# Side-chain swaps in a nanobody against an archaeal RmlD-like protein

The target is an RmlD-like substrate binding domain-containing protein from Archaea.

Target sequence: MEPLLQIEKIDVYSPNGNGPINYWVQEIIEGRMPELDKEIHYWVHVRDVERAVETLQTNNIAGVFSLSGRRAWNQQMVLDEITRLWLRFQNAVHGTHTAESLSDIPSPAAFQVEEEHIRPNLAPLHEALVNCGTDGWRPLIAMRVGLMECIAAELENTSK

Starting nanobody, numbered sequentially along the chain: EVQLLESGGGLVQPGGSLRLSCAASGRGFEFSAMAWFRQAPGKERELVSEITFLENAKYADSVKGRFTISRDNSKNTLYLQMNSLKPEDTAVYYCNARQLSGPRFEEYWGQGTLVTVSS

Computed backbone of the complex, before any changes:
């Protein structure tokens, strides 16, 4: 008999990973802007993925599911957040340069991805998680929080 | 705004050594990516060495093993130790800094210091 649970994990990132987000953080910290791409992603933090998978496995859920973040991101939205966080860190060290440099960086909350893209169908995952007694598929880790962890991981790895 | 001032250039014999300094004024030196470039007469400016905030250093192949880049964030100063100098190292050496300013990196350049290597 074939396996009863199959999960296609889409656009997962991790603070200690080697994916595109980790590369972009490294480049910005080292004084370079990454080469632009046109990819659209539904980034999701690895801890949210692990929590969902554990819930499905513990409840013996069967089926085929796609698992991704719920919001579309382009590269520039992610780069803008990394840049804002990195400038905020620098300003905290200096204690004096908070508002002026940050005002020039757009907030991703004001942007929507306009290009045609295929959204993953997350309804089956959501319903399966509801049937497990949860609030459904609900990533808890905001991109800003995950990116702060990526920056911290990069700083820790290089300082060694 | 960052201002950069190079010093330490001069005339030296082949095989000799020089130490270049770049004094930075302004804030945020410790978070800047810093570099040395050089330009020989009739040639385009080329990267010699760079050092990042994380002190990761890179070198042009022509200077590996002979030149050492370093920085002292307490003195806002970038250094280039040049050993085993050759006539082909003769050039004006420029200090370069890149700082994040809003959504973009901004570049700053010094005026340069002349290094002449001749017998």

All structures and binding effects here are predicted by computation, and none was measured.

## p.Leu100Arg

The calculation strongly disfavors p.Leu100Arg relative to the starting design, our first reference. In CDR3, the binder's Leu100 rests against target Thr83 and Leu87, whereas the mutant has no reliable pose. A charged side chain probably suits this largely nonpolar helical patch poorly.

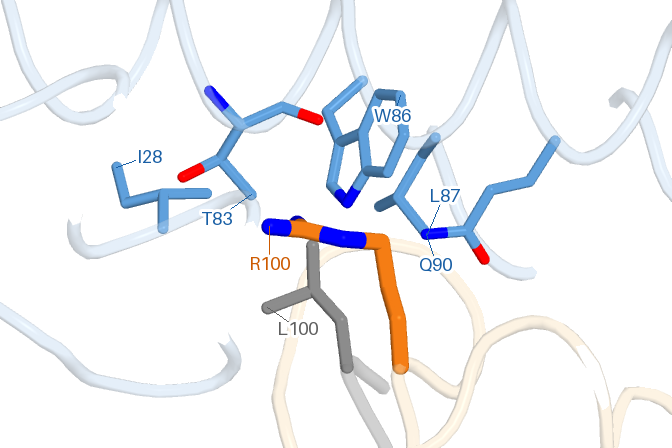
p.Leu100Arg overlaid on the reference pose near target Thr83 and Leu87, with the old side chain gray, the new one orange and target residues blue. In every panel, a dashed line is a polar contact in that particular model; the discussion ignores those that don't recur across predictions.

## p.Leu54Tyr

With p.Leu54Tyr, the calculation shows no real preference. Leucine at this CDR2 position contacts target Ile29 and Thr158. Tyrosine keeps Thr158 but trades Ile29 for packing and a hydrogen bond with target Glu30. The gains and losses may cancel, and the reference stays.

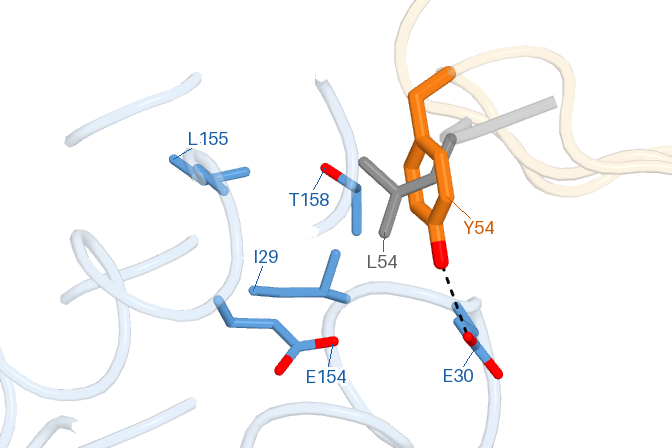
p.Leu54Tyr beside target Ile29, Glu30 and Thr158.

## p.Phe53Trp

The swap p.Phe53Trp is disfavored. The larger CDR2 ring keeps phenylalanine's contact with target Trp86 and adds target Leu155. Meanwhile, binder Leu100 gains target Trp86, but binder Pro103 loses target Asp104 and Ile105. The extra bulk may shift how the nanobody sits.

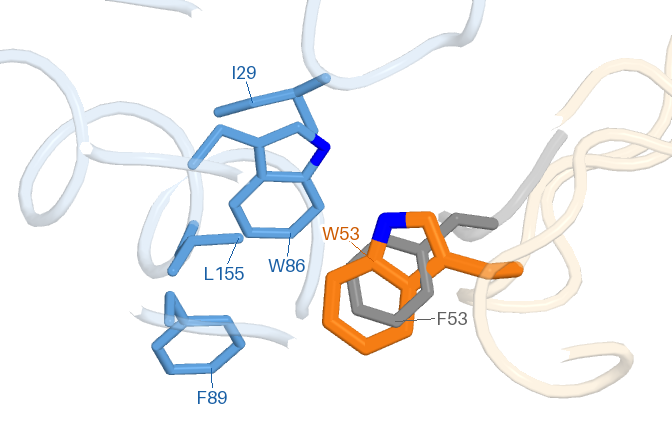
p.Phe53Trp near target Trp86 and Leu155.

## p.Phe31Arg

p.Phe31Arg is heavily disfavored by the calculation. The CDR1 phenylalanine lies against target Trp86, Phe89, Gln90, Val93 and His94, and with arginine the binder cannot be placed with confidence. This surface, rich in rings, likely needs a flat hydrophobic partner.

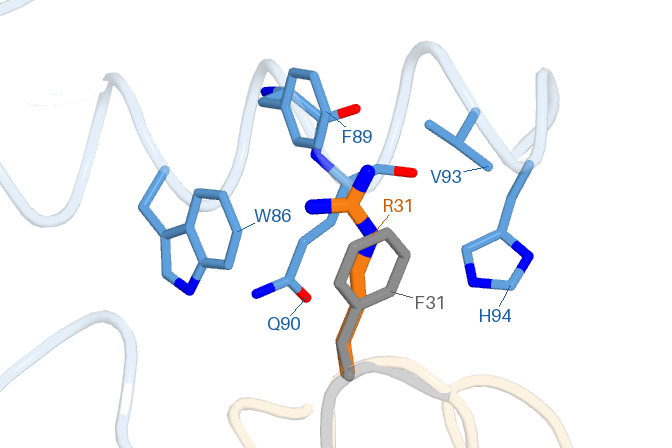
p.Phe31Arg overlaid on the reference pose among target Trp86, Phe89, Gln90, Val93 and His94.

## p.Leu100Met and p.Gly102Ser

Together, p.Leu100Met and p.Gly102Ser are strongly disfavored. Binder Leu100 packs against target Thr83 and Leu87, which binder Gly102 also grazes, and the mutant yields no dependable pose. Methionine may fit less snugly, or serine may crowd the loop, but the two effects cannot be separated.

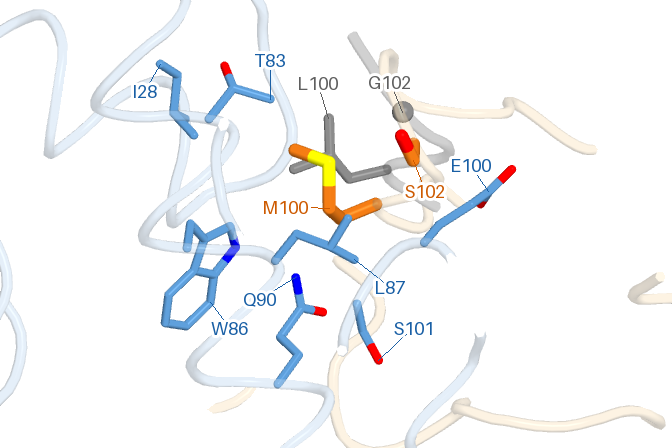
p.Leu100Met and p.Gly102Ser near target Thr83, Trp86 and Leu87.

## p.Glu30Gly and p.Leu54Ile

The calculation disfavors the pairing of p.Glu30Gly with p.Leu54Ile. In the reference, binder Glu30 only brushes target His94, while binder Leu54 meets target Ile29 and Thr158. The mutant's placement is uncertain. Glycine could loosen CDR1, or isoleucine's branching near the backbone could fit awkwardly in CDR2.

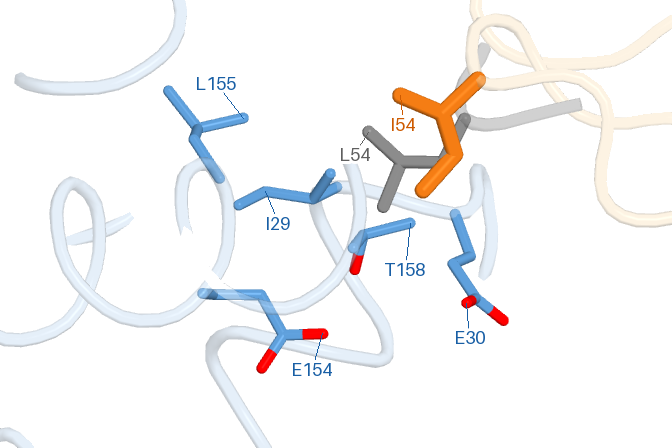
p.Leu54Ile overlaid on the reference pose near target Ile29, Glu30 and Thr158.

## p.Phe53Asp

p.Phe53Asp is disfavored by a wide margin. The binder gives up the ring that leans on target Trp86, and no trustworthy pose emerges. Aspartate is short and charged, so it probably cannot cover this hydrophobic surface or repay the cost of shedding water.

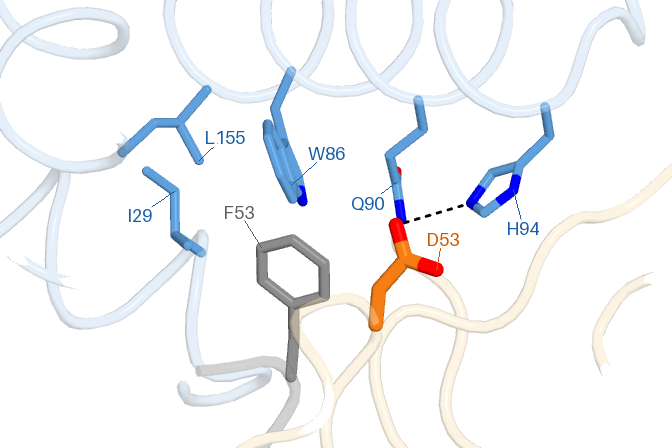
p.Phe53Asp near target Ile29, Trp86 and Leu155.

## p.Ser32Ala

The calculation favors p.Ser32Ala, and this mutant becomes the reference. Neither serine nor alanine at this CDR1 position touches the target consistently, so contacts do not explain the gain. Removing the hydroxyl might help settle the loop next to binder Phe31.

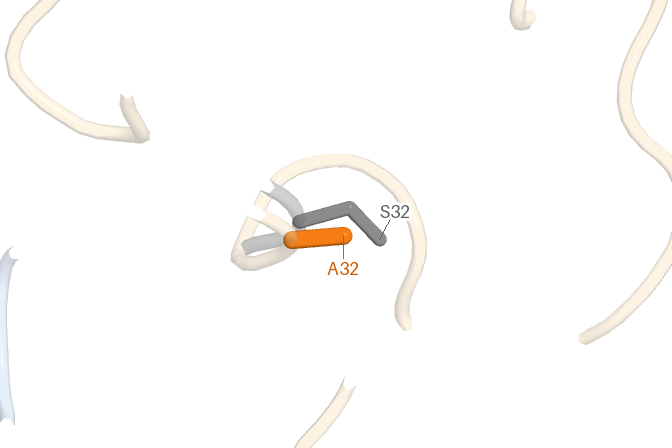
p.Ser32Ala, with no target residue close enough to draw.

## p.Ala57Ile

p.Ala57Ile is favored and joins p.Ser32Ala in the reference. This CDR2 position makes no lasting target contact before or after the swap. However, the backbone of nearby binder Leu54 gains a hydrogen bond to target Glu30, suggesting that isoleucine helps position the loop.

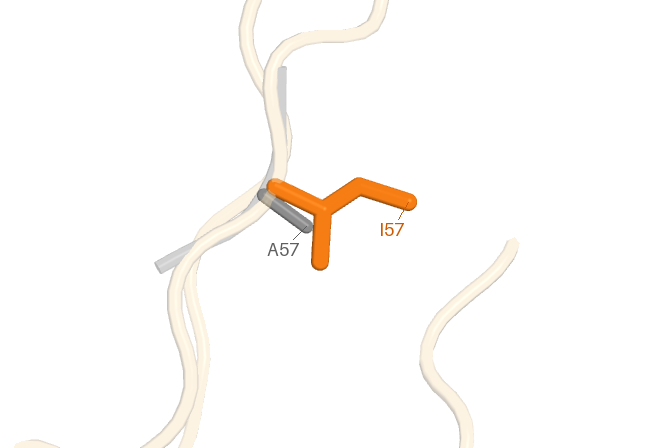
p.Ala57Ile, with no target residue within drawing range.

## p.Thr52His

The p.Thr52His mutant is strongly disfavored. In the reference, Thr52 of CDR2 packs against target Glu30 and hydrogen-bonds to it. Histidine still touches that glutamate but bonds to its backbone, and binder Leu54 loses both its packing and its backbone hydrogen bond there. The ring seems too bulky to preserve the arrangement.

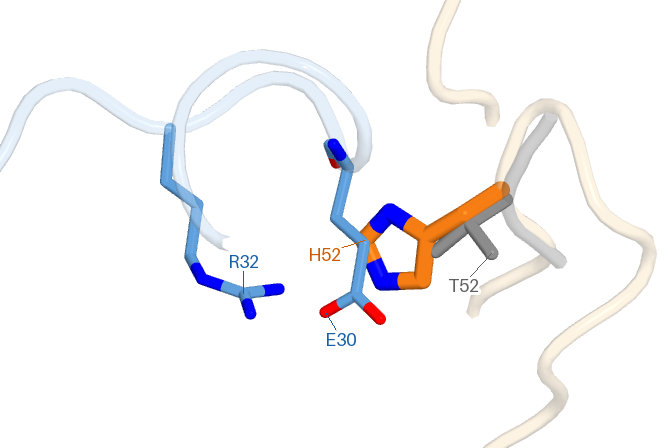
p.Thr52His beside target Glu30 and Arg32.

## p.Thr52Ile and p.Phe53Asp

Combining p.Thr52Ile with p.Phe53Asp is sharply disfavored by the calculation. Isoleucine lacks a hydroxyl to bond with target Glu30, aspartate removes the ring that now contacts target Ile29 and Trp86, and the pose becomes unreliable. Since p.Phe53Asp was already strongly disfavored alone, this says little about isoleucine.

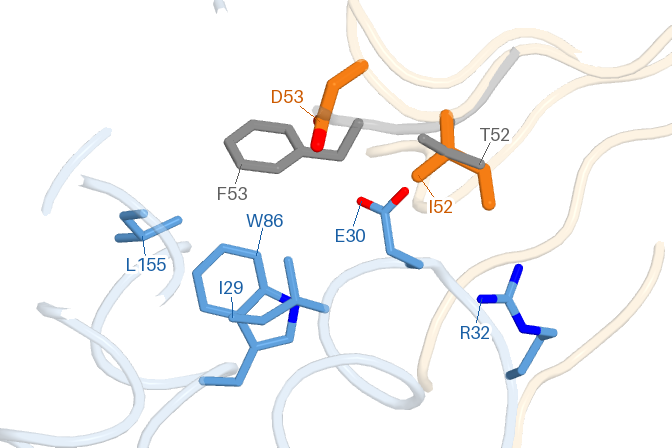
p.Thr52Ile and p.Phe53Asp overlaid on the reference pose near target Ile29, Glu30 and Trp86.

## p.Glu30Met

The calculation is indifferent to p.Glu30Met, which is not kept. In the current reference, binder Glu30 both touches and hydrogen-bonds to target His94, and methionine retains only the packing. That bond appears dispensable, or nonpolar contact makes up for it.

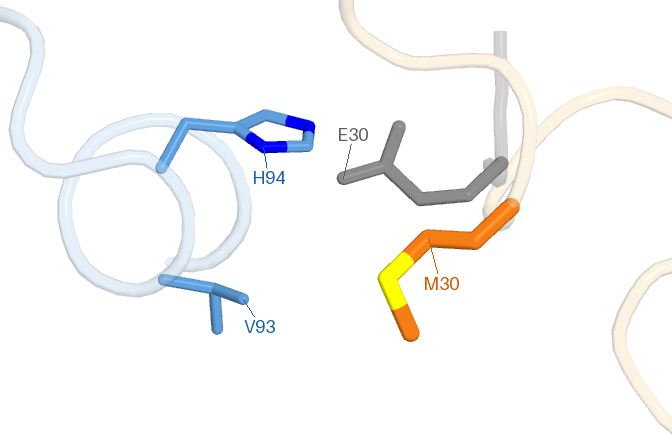
p.Glu30Met near target Val93 and His94.

## p.Gln99Met

p.Gln99Met is neither favored nor disfavored, so glutamine stays. Neither side chain at this CDR3 position steadily engages the target. Binder Glu30 stops packing against target His94, at no evident cost.

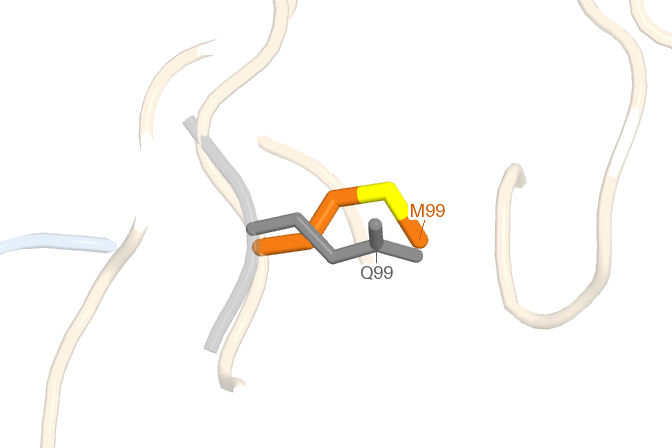
p.Gln99Met, with no target residue near enough to show.

## p.Gly28Leu and p.Phe53Met

The double swap p.Gly28Leu and p.Phe53Met is disfavored. In CDR1, leucine packs against target Gln90 and His94, where glycine only skimmed His94. In CDR2, methionine keeps target Trp86 but loses target Ile29, and binder Leu54's backbone bond to target Glu30 disappears. The CDR2 losses may outweigh the new packing, though either swap could be responsible.

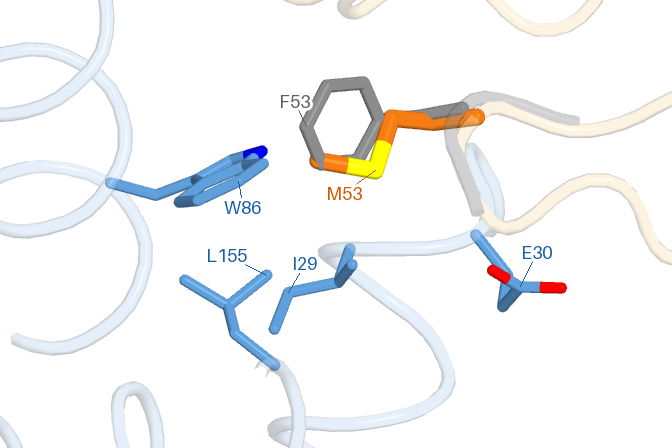
p.Phe53Met near target Ile29, Glu30 and Trp86.

## p.Ser101Val

For p.Ser101Val the calculation comes out about even, and the reference is unchanged. Neither serine nor valine holds a steady target contact at this CDR3 position, so the added hydrophobic surface presumably has nothing to cover.

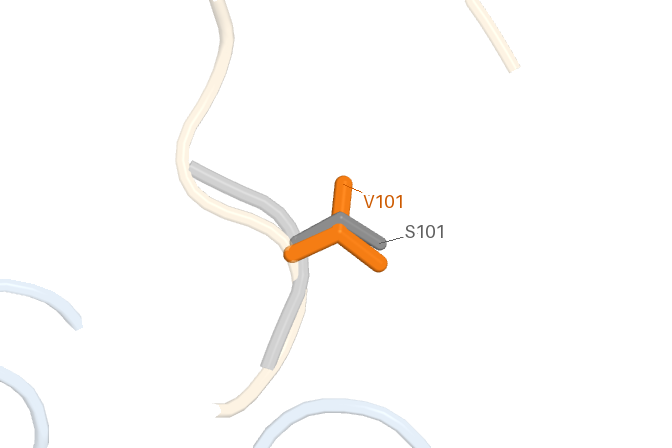
p.Ser101Val, with no target residue close enough to appear.

## p.Glu55Gly

p.Glu55Gly makes little difference to the calculation and is set aside. The CDR2 glutamate touches target Lys160, which glycine cannot reach, and binder Glu30 loses its packing on target His94. A contact with the target's last residue, probably mobile and exposed, may be worth little despite the opposite charges.

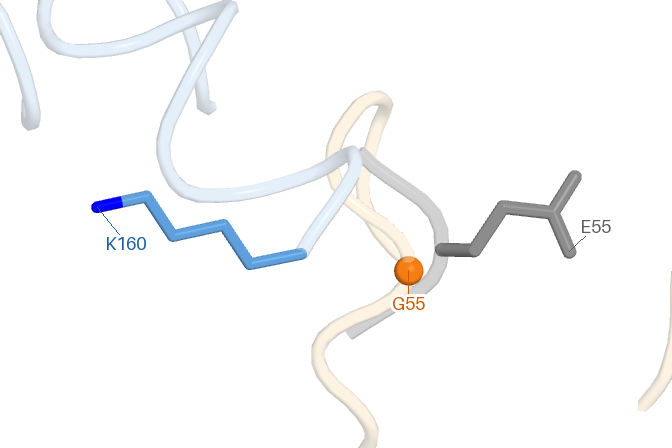
p.Glu55Gly near target Lys160.

## p.Phe29Ile and p.Pro103Leu

The calculation favors p.Phe29Ile together with p.Pro103Leu, and both enter the reference. Position 29 in CDR1 has no steady target contact with either residue. In CDR3, proline only grazes target Met33, Thr83, Asp104 and Ile105, whereas leucine packs against target Asp80, Thr83, Arg84 and Ile105. Fuller packing is a plausible source of the gain, but neither swap is tested alone.

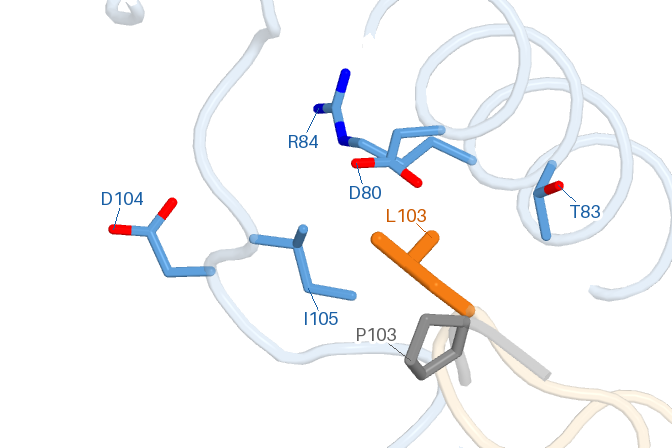
p.Pro103Leu among target Asp80, Thr83, Arg84 and Ile105.

## The resulting design

The best design overall carries p.Phe29Ile, p.Ser32Ala, p.Ala57Ile and p.Pro103Leu. The calculation strongly favors it over the start, with moderate confidence in the predicted interface.

Final sequence: EVQLLESGGGLVQPGGSLRLSCAASGRGIEFAAMAWFRQAPGKERELVSEITFLENIKYADSVKGRFTISRDNSKNTLYLQMNSLKPEDTAVYYCNARQLSGLRFEEYWGQGTLVTVSS

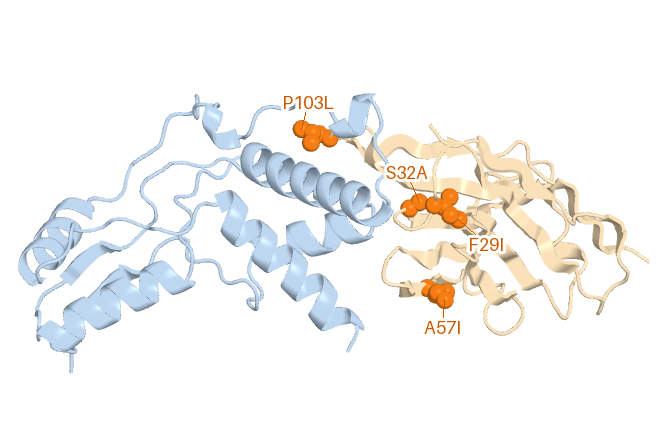
The whole final complex, with the target pale blue, the binder pale orange and side chains that differ from the start as orange spheres.

## What this target wants from a binder

The predictions favor hydrophobic cover for the target helix running from Asp80 to His94. That means phenylalanine at binder position 31 against target Trp86, Phe89 and their neighbors, phenylalanine at 53 against target Ile29 and Trp86, and leucine at 100 against target Thr83 and Leu87. Leucine at binder position 103 extends this cover and is favored in combination with isoleucine at 29.

Around target Glu30, the predictions favor a compact hydrogen-bonding arrangement of binder Thr52, Asn56 and the backbone of Leu54. Nearby, binder Phe105 packs against target Ile28, Gly31, Arg32 and Met33, and binder Arg98 bonds to the backbone of target Gly31 despite the like charge of target Arg32. Binder positions 56, 98 and 105 are never varied, so their importance is untested.

Away from direct contact, alanine at binder position 32 and isoleucine at 57 are favored, perhaps because they support the loops. Binder positions 30, 54, 55, 99 and 101 each tolerate the single swap tried, without predicted gain. The predictions argue against charged side chains at binder positions 31, 53 and 100, and against extra bulk in the form of histidine at 52 or tryptophan at 53.